How does a binder grip a surface where greasy side chains lie among long, positively charged ones? This site on the ribonuclease P protein component from Clostridiaceae poses that problem: its strands expose valine, phenylalanine and isoleucine, with lysines and an arginine nearby.

The target: MKETLRLRDKKVFGRIYKKGSSLANKYLVLFFMKNDLDVNRVGFIASKKVGKSTVRNRARRLMKESFRKFEIQLEKGYDIVIIARKNIVDVSGNDVDKAMKHALKKSKLLK

The starting nanobody: DVQLQASGGGSVQAGGSLRLSCVASQNISRFYGAGWYRQVPGSQRERVALIFDDNTYYAGSVEGRFTISRDNAKNSIYLQMNNLKPEDSAVYYCRAQNDDDYWGQGTQVTVSS

Predicted starting complex, target first:
Amino acid sequence: MKETLRLRDKKVFGRIYKKGSSLANKYLVLFFMKNDLDVNRVGFIASKKVGKSTVRNRARRLMKESFRKFEIQLEKGYDIVIIARKNIVDVSGNDVDKAMKHALKKSKLLK
Amino acid sequence: DVQLQASGGGSVQAGGSLRLSCVASQNISRFYGAGWYRQVPGSQRERVALIFDDNTYYAGSVEGRFTISRDNAKNSIYLQMNNLKPEDSAVYYCRAQNDDDYWGQGTQVTVSS
Repeated sequence: MKETLRLRDKKVFGRIYKKGSSLANKYLVLFFMKNDLDVNRVGFIASKKVGKSTVRNRARRLMKESFRKFEIQLEKGYDIVIIARKNIVDVSGNDVDKAMKHALKKSKLLK
Repeated sequence: DVQLQASGGGSVQAGGSLRLSCVASQNISRFYGAGWYRQVPGSQRERVALIFDDNTYYAGSVEGRFTISRDNAKNSIYLQMNNLKPEDSAVYYCRAQNDDDYWGQGTQVTVSS
């Protein structure tokens, strides 16, 4: 089973923001585009609009933990950026799971 | 249930400006995100601009020339288009999202060289 890799390259993030597809829901914004690989790559972003560094770190952790639950069900060959919306700070991991599933399903990334 | 009405398209010479408007039938503060897309015949609809939580994102081809904004009091989403080029010619559609997706009917922009 091929593992999802982490996106860390600013140039790749920039390309996804400029050329990729996007979907917003209650807690998340998802950017995605096909890559030339047979694996997925994912990045998790929490901007200063979400809060101070501890709040941003929690938001990223919630998204990472939630994404892991759906990882085996994903279509392969996509670069994915998941961005926390401001109101993510007020919710549980259960709410993030619902938002994650909605975003991945509406984007046709779930098998 | 939600209707989006796009307007403000037209014909301009290269280097000109246009301002697109998208009026919603419901309060736009209820949407999680909004954006503008464009499509030429025979191509897929492409994202031009997106706004959510006061963050904005632009396609590389329009960055620095186009500005997305919203005005909650007028229930409207705008696209200010400056320094227009012939390759900007397309039908422009506004999009608004909550749990569902909503699309405007489109407005034609034609830029002549």

Every complex here is a model, and every binding outcome a prediction drawn from such models. Numbering runs sequentially along each chain, following no antibody scheme. Edits are always to the binder, and each mutant is built on and compared with the template, the best design so far.

## Mutant 1: F52→P/D53→E

In CDR2, F52 rests against target V29 and I83, while D53 forms a salt bridge with target R85 and a hydrogen bond to the K86 backbone. Does this pair of edits tend to improve or spoil binding?

Result: It badly spoils predicted binding. No reliable pose emerges. Proline removes a ring and glutamate shifts a charge outward; either could be responsible.

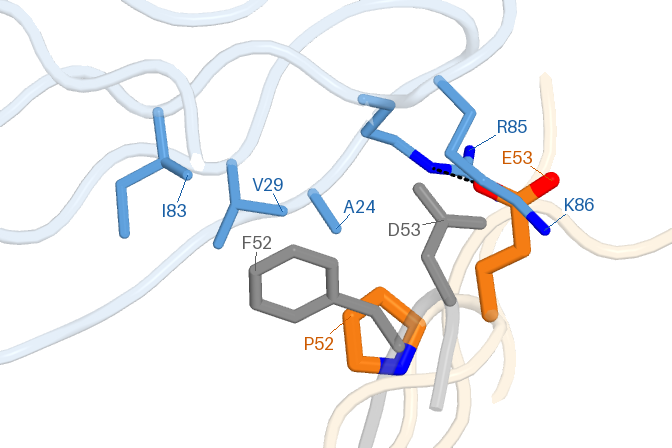
F52→P/D53→E near target V29, I83, R85 and K86, with old side chains gray, new ones orange and target residues blue. Here and below, any dashes link polar atoms that lie close in one sampled model; the text goes by what most predictions agree on, which may be fewer bonds.

## Mutant 2: Y32→Q/L50→V/D99→E

Y32 in CDR1 lies against target N25, K26 and R85, L50 in CDR2 meets target F31, and the D99 backbone in CDR3 hydrogen-bonds to target H102. Would these edits help or hurt?

Result: Hurt, severely, in the prediction. The binder's placement becomes uncertain, perhaps because glutamine and valine offer less packing surface.

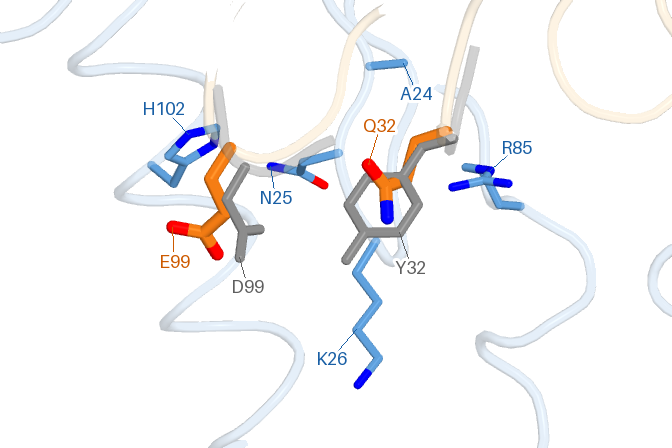
Y32→Q/D99→E beside target N25, K26, R85 and H102.

## Mutant 3: Y32→S/F52→R/Y57→S

Y32 covers target N25, K26 and R85; F52 covers target V29 and I83; and Y57 in CDR2 covers target Y17 and F31. Is binding increased, decreased or unchanged?

Result: Predicted binding is greatly decreased, with no dependable pose. Losing three rings together plausibly strips away much of the hydrophobic contact.

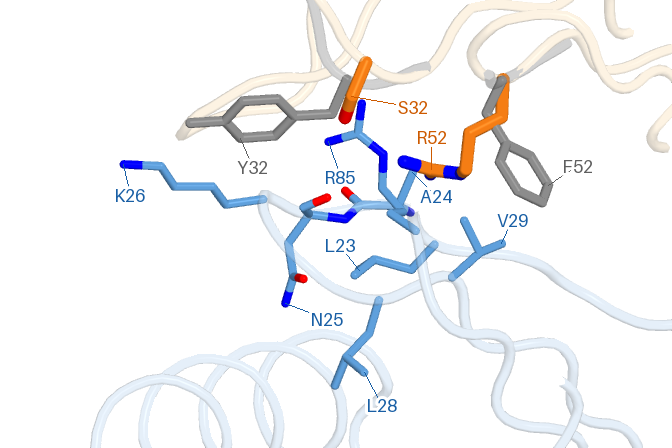
Y32→S/F52→R overlaid on the template's pose, near target N25, K26, V29 and R85.

## Mutant 4: Y57→F

Y57 sits against target Y17 and F31, and this edit removes only its hydroxyl. Is the mutant predicted to bind more strongly?

Result: No, it is predicted to bind more weakly. F57 keeps both partners and adds target I83, so the contacts do not explain the decline.

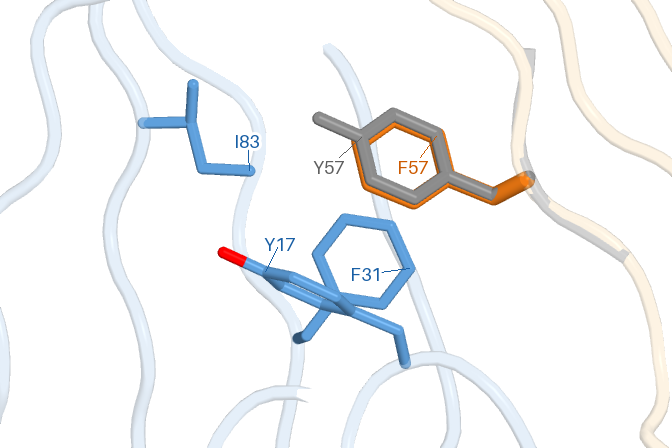
Y57→F with target Y17, F31 and I83.

## Mutant 5: A34→V

A34 in CDR1 makes no lasting contact with the target. Does valine here tend to improve or spoil binding?

Result: It tends to spoil predicted binding. V34 also stays out of contact. Binder F52 gains target F31, but binder Q97 loses its packing and hydrogen bond with target A24, suggesting that the extra bulk shifts neighbouring residues.

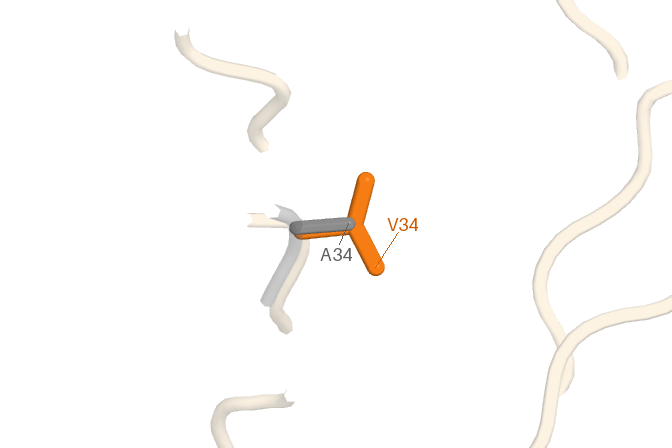
A34→V, with no target residue near enough to draw.

## Mutant 6: Y32→Q/D99→I

Y32 leans on target N25, K26 and R85, and D99 bonds through its backbone to target H102. Would this pair help or hurt?

Result: It is predicted to hurt greatly, leaving no trustworthy pose. Y32→Q recurs from mutant 2, which casts suspicion on it without isolating it.

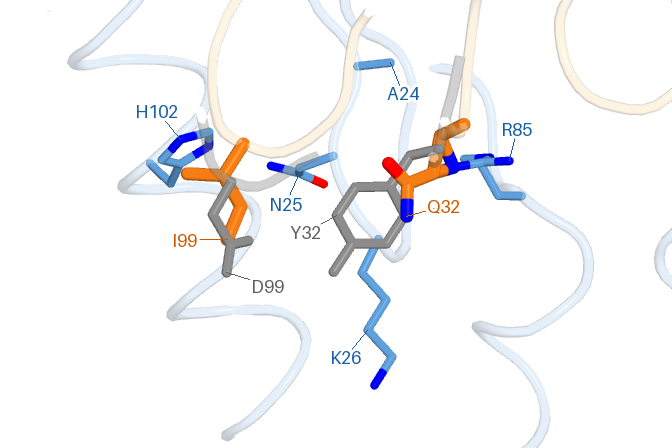
Y32→Q/D99→I near target N25, K26, R85 and H102.

## Mutant 7: Y32→F/Y57→W/D99→Y

Y32, against target N25, K26 and R85, and Y57, against target Y17 and F31, both stay aromatic. D99, bonded to target H102, gains a ring. Is binding increased, decreased or unchanged?

Result: Sharply decreased in the model, with no clear placement. Keeping rings is apparently insufficient; the added bulk or lost hydroxyls may matter.

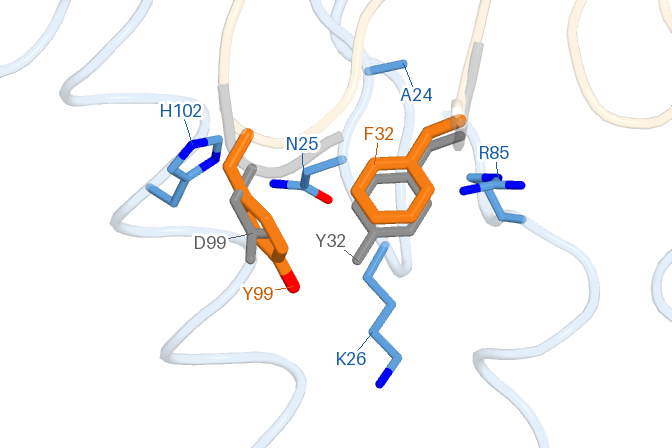
Y32→F/D99→Y with target N25, K26, R85 and H102.

## Mutant 8: D53→K/Y57→T

D53 pairs with target R85, and Y57 contacts target Y17 and F31. Should we expect stronger binding?

Result: No, predicted binding is far weaker, and the pose is unresolved. Lysine probably repels target R85 and K86, while threonine offers much less surface than a ring.

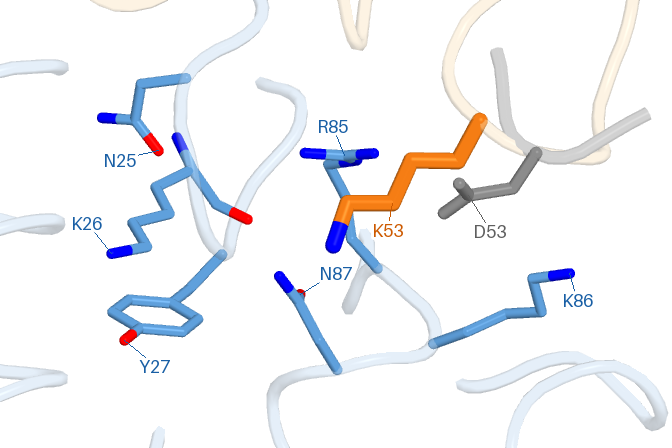
D53→K overlaid on the template's pose, near target K26, R85 and K86.

## Mutant 9: N55→G/Q97→L

N55 in CDR2 grazes target S47 and K49. Q97 in CDR3 rests on target A24 and hydrogen-bonds to its backbone. Do these edits improve or spoil binding?

Result: They spoil modelled binding badly, and no convincing pose remains. Leucine's side chain cannot make that hydrogen bond, and glycine may loosen CDR2.

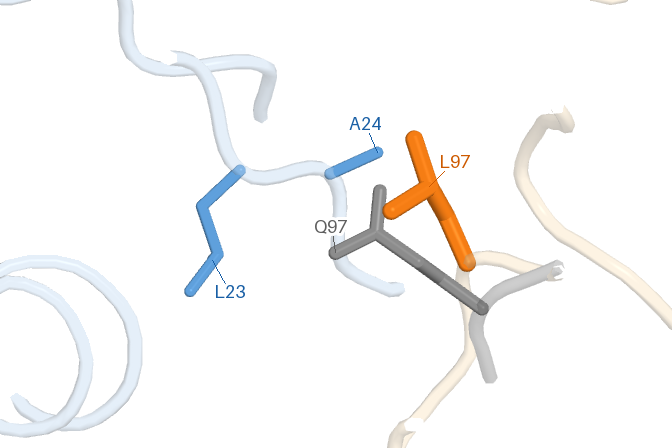
Q97→L overlaid on the template's pose, beside target L23 and A24.

## Mutant 10: D53→N/R95→K/Q97→D

D53 bridges to target R85, while R95 and Q97 in CDR3 bond to the target backbone at S22 and A24. Would these polar replacements help or hurt?

Result: Hurt, heavily, by prediction. The placement is unreliable. Neutralizing D53 and shortening the other two side chains could each break a polar link.

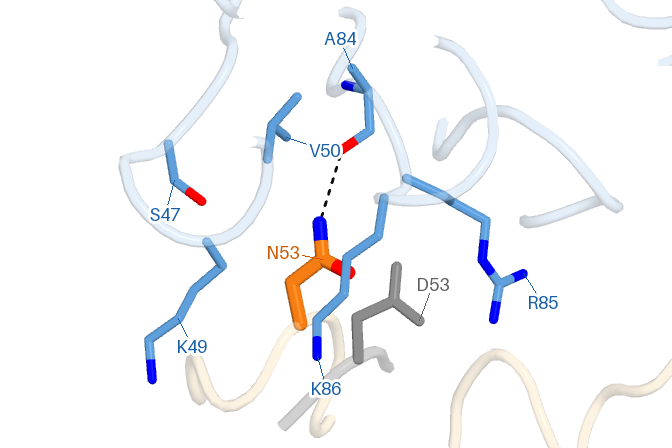
D53→N among target K49, R85 and K86.

## Mutant 11: L50→Y/D53→R

L50 touches target F31, and D53 nestles against target R85 and K86. Is binding increased, decreased or unchanged?

Result: Computed binding is greatly decreased, without a credible pose. Charge repulsion is a likely cause, though tyrosine may also crowd the interface. The starting design remains the template.

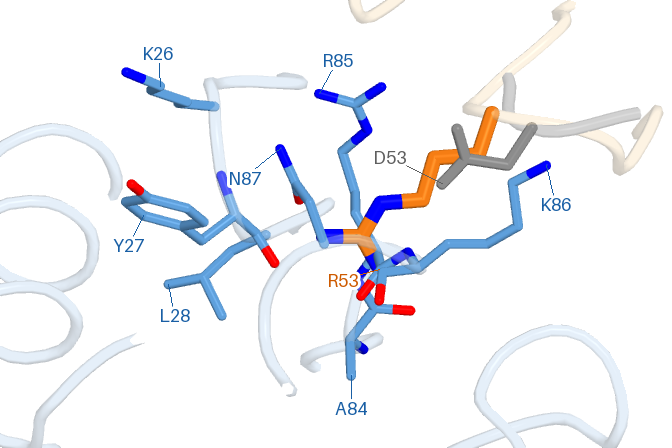
D53→R overlaid on the template's pose, near target K26, R85 and K86.

## Mutant 12: R30→S/G33→A/Y57→F

In CDR1, R30 has no steady partner and G33 brushes target A24. Y57 lies on target Y17 and F31. Is this mutant predicted to bind more strongly?

Result: Yes, predicted binding is stronger, and it becomes the template. S30 and A33 add no contacts. F57 adds target I83, binder F52 adds target F31, and binder Q97 stops packing against target A24. Since Y57→F alone does worse, the CDR1 edits presumably matter, perhaps by removing positive charge or stiffening the loop.

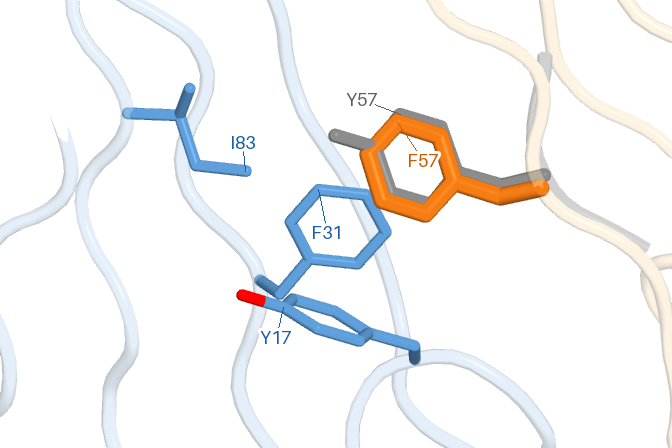
Y57→F against target Y17, F31 and I83.

## Mutant 13: Q97→E

Q97 now only skims target L23 and A24. Does glutamate tend to improve or spoil binding?

Result: It tends to improve predicted binding, and the edit is carried forward. E97 settles against target A24 and hydrogen-bonds to its backbone. Unlike the leucine and aspartate tried earlier in combinations, glutamate keeps both glutamine's reach and its ability to accept a hydrogen bond. Its charge may also suit this basic site.

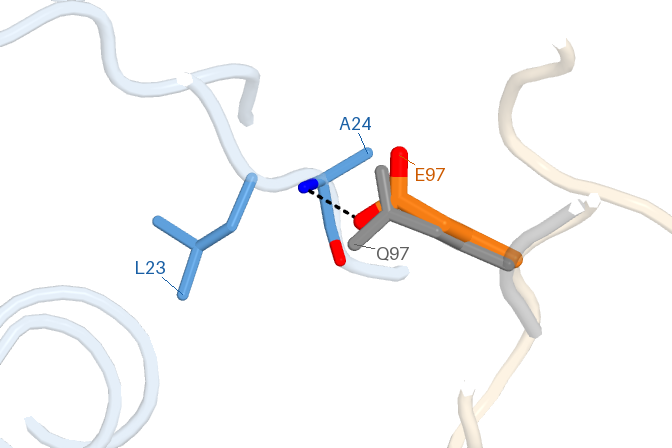
Q97→E beside target L23 and A24.

## Mutant 14: N98→G/D101→Y

In CDR3, N98 hardly reaches target A24, and D101 grazes target K106. Would these edits help or hurt?

Result: Help, the model predicts, and both join the template. Y101 lies against target L23, H102 and K106 and hydrogen-bonds to the A24 backbone, while G98 has no stable contact. Binder R95 loses its bond to target S22, and binder E97 its packing on target A24. The new ring plausibly outweighs those losses, though glycine's flexibility may contribute.

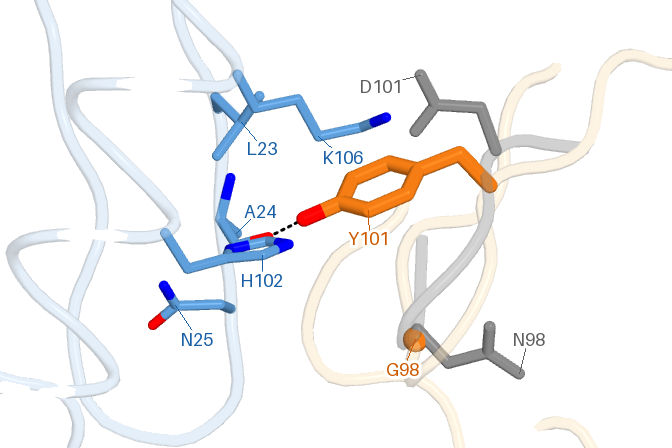
N98→G/D101→Y with target L23, A24, H102 and K106.

## Mutant 15: Y101→W

Y101 contacts target L23, H102 and K106 and bonds to the A24 backbone. With tryptophan, is binding increased, decreased or unchanged?

Result: Predicted binding is greatly decreased. W101 retains target L23 and K106 but loses H102 and the hydrogen bond. This single edit suggests that tyrosine's shape and hydroxyl matter more than ring area.

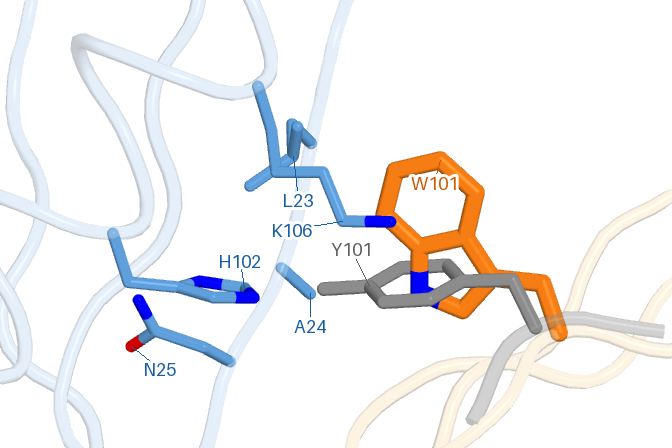
Y101→W near target L23, A24, H102 and K106.

## Mutant 16: F52→I/N55→D

F52 spans target V29, F31 and I83, while N55 lightly touches target S47 and K49. Is stronger binding expected?

Result: No, computed binding is much weaker, although D55 gains a salt bridge to target K49. I52 trades target I83 for R85, and binder Y32 loses a backbone hydrogen bond that the template makes to target R85. An added charge pair may be poor compensation for disturbed packing.

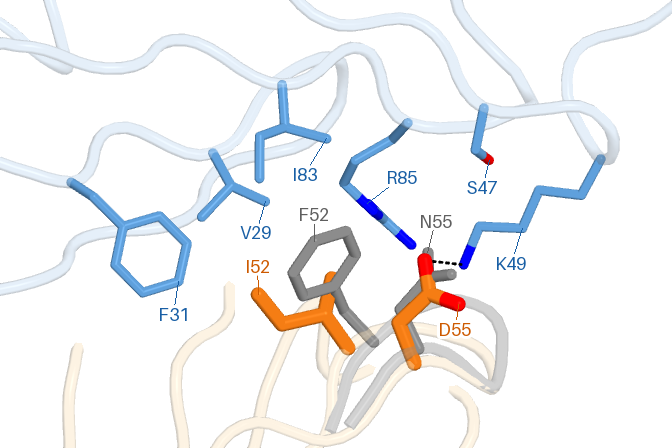
F52→I/N55→D with target V29, F31, K49, I83 and R85.

## Mutant 17: F52→Y/D53→S

F52 covers target V29, F31 and I83, and D53 holds target R85 and K86. Do two hydroxyl-bearing replacements improve or spoil binding?

Result: They severely spoil predicted binding, leaving the pose in doubt. Serine cannot form the salt bridge, and tyrosine may push a polar group into the greasy patch.

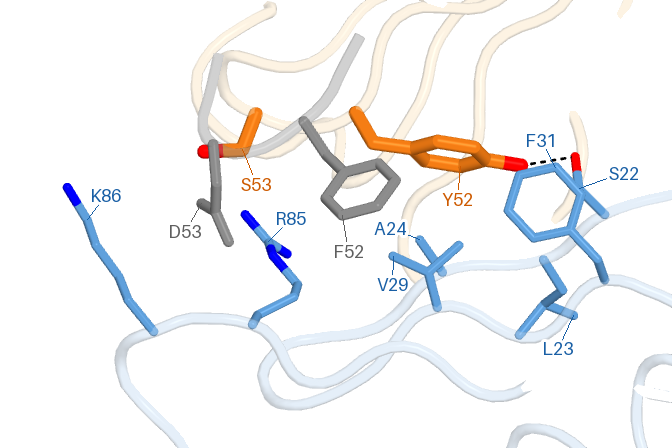
F52→Y/D53→S near target V29, F31, R85 and K86.

## Mutant 18: Y58→D/Y101→L

Y58 in CDR2 brushes target Y17 and K18, while Y101 engages target L23, A24, H102 and K106. Would these edits help or hurt?

Result: Hurt, by a wide predicted margin. L101 holds no steady contact, a likely cause, while D58 remains marginal. Target K18 gains a backbone hydrogen bond with binder G60 but loses its salt bridge to binder E63.

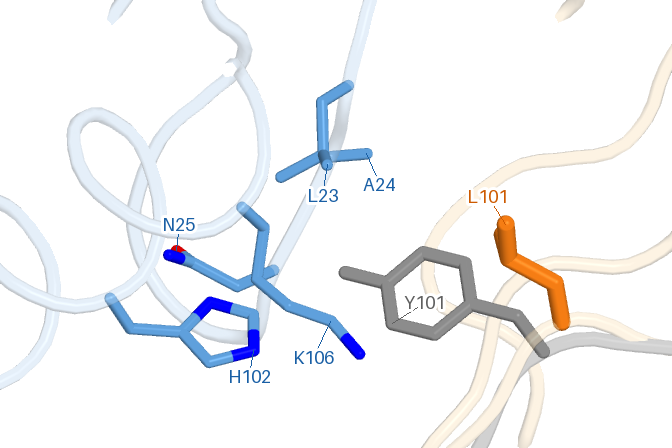
Y101→L with target L23, A24, H102 and K106.

## Mutant 19: Y32→V/F52→W/Y101→N

Y32 meets target N25, K26 and R85; F52 meets target V29, F31 and I83; and Y101 meets target L23, A24, H102 and K106. Is this mutant predicted to bind more strongly?

Result: No, it is predicted to bind far more weakly. V32 touches target A24, N25 and R85, W52 keeps only target V29, and N101 scarcely reaches target L23. Binder D53 loses its packing and its bond to target K86. New polar links from CDR3 to target S22 and K106 apparently cannot replace what is lost.

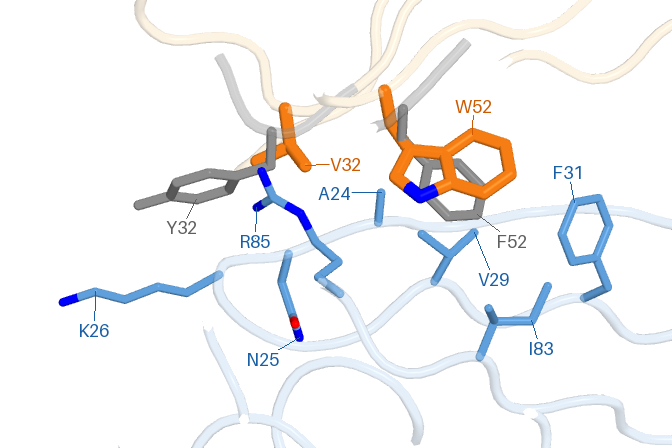
Y32→V/F52→W among target N25, K26, V29, F31, I83 and R85.

## What does this target want?

The best design is mutant 14, carrying R30→S/G33→A/Y57→F/Q97→E/N98→G/D101→Y. Its interface is confidently modelled, and it is predicted to bind far better than the start.

Its sequence: DVQLQASGGGSVQAGGSLRLSCVASQNISSFYAAGWYRQVPGSQRERVALIFDDNTFYAGSVEGRFTISRDNAKNSIYLQMNNLKPEDSAVYYCRAEGDDYYWGQGTQVTVSS

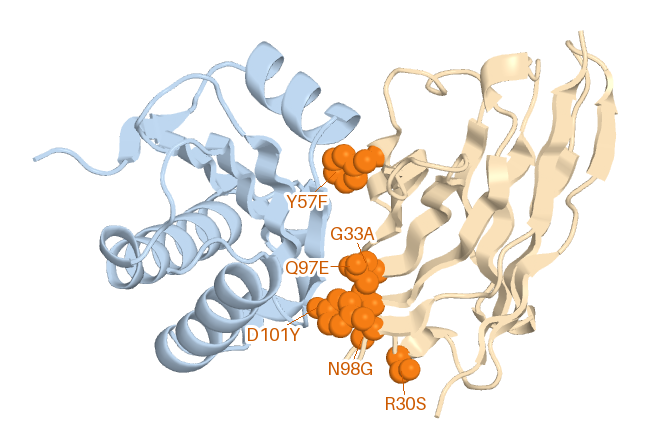
The final complex, with the target pale blue, the binder pale orange and side chains that differ from the start as orange spheres.

The predictions favor a hydrophobic centre, with binder L50, F52 and F57 covering the patch formed by target Y17, V29, F31 and I83. F57 succeeds only alongside S30 and A33. Beside this centre, they favor tyrosine at binder position 32 and aspartate at 53, both against target R85, although edits at 32, 50, 52 and 53 always come in combinations.

In CDR3, they favor glutamate at 97 and tyrosine at 101, both bonding to the target A24 backbone, with the ring also resting on target L23, H102 and K106. Two untested framework residues complete the interface: R47 hydrogen-bonds to target Y17, G20 and S22, and E63 pairs with target K18.

The predictions argue against mutants that remove or reverse the charge at binder position 53, strip the interface rings, or enlarge them to tryptophan. A new salt bridge rescues none of the mutants that lose this fitted packing.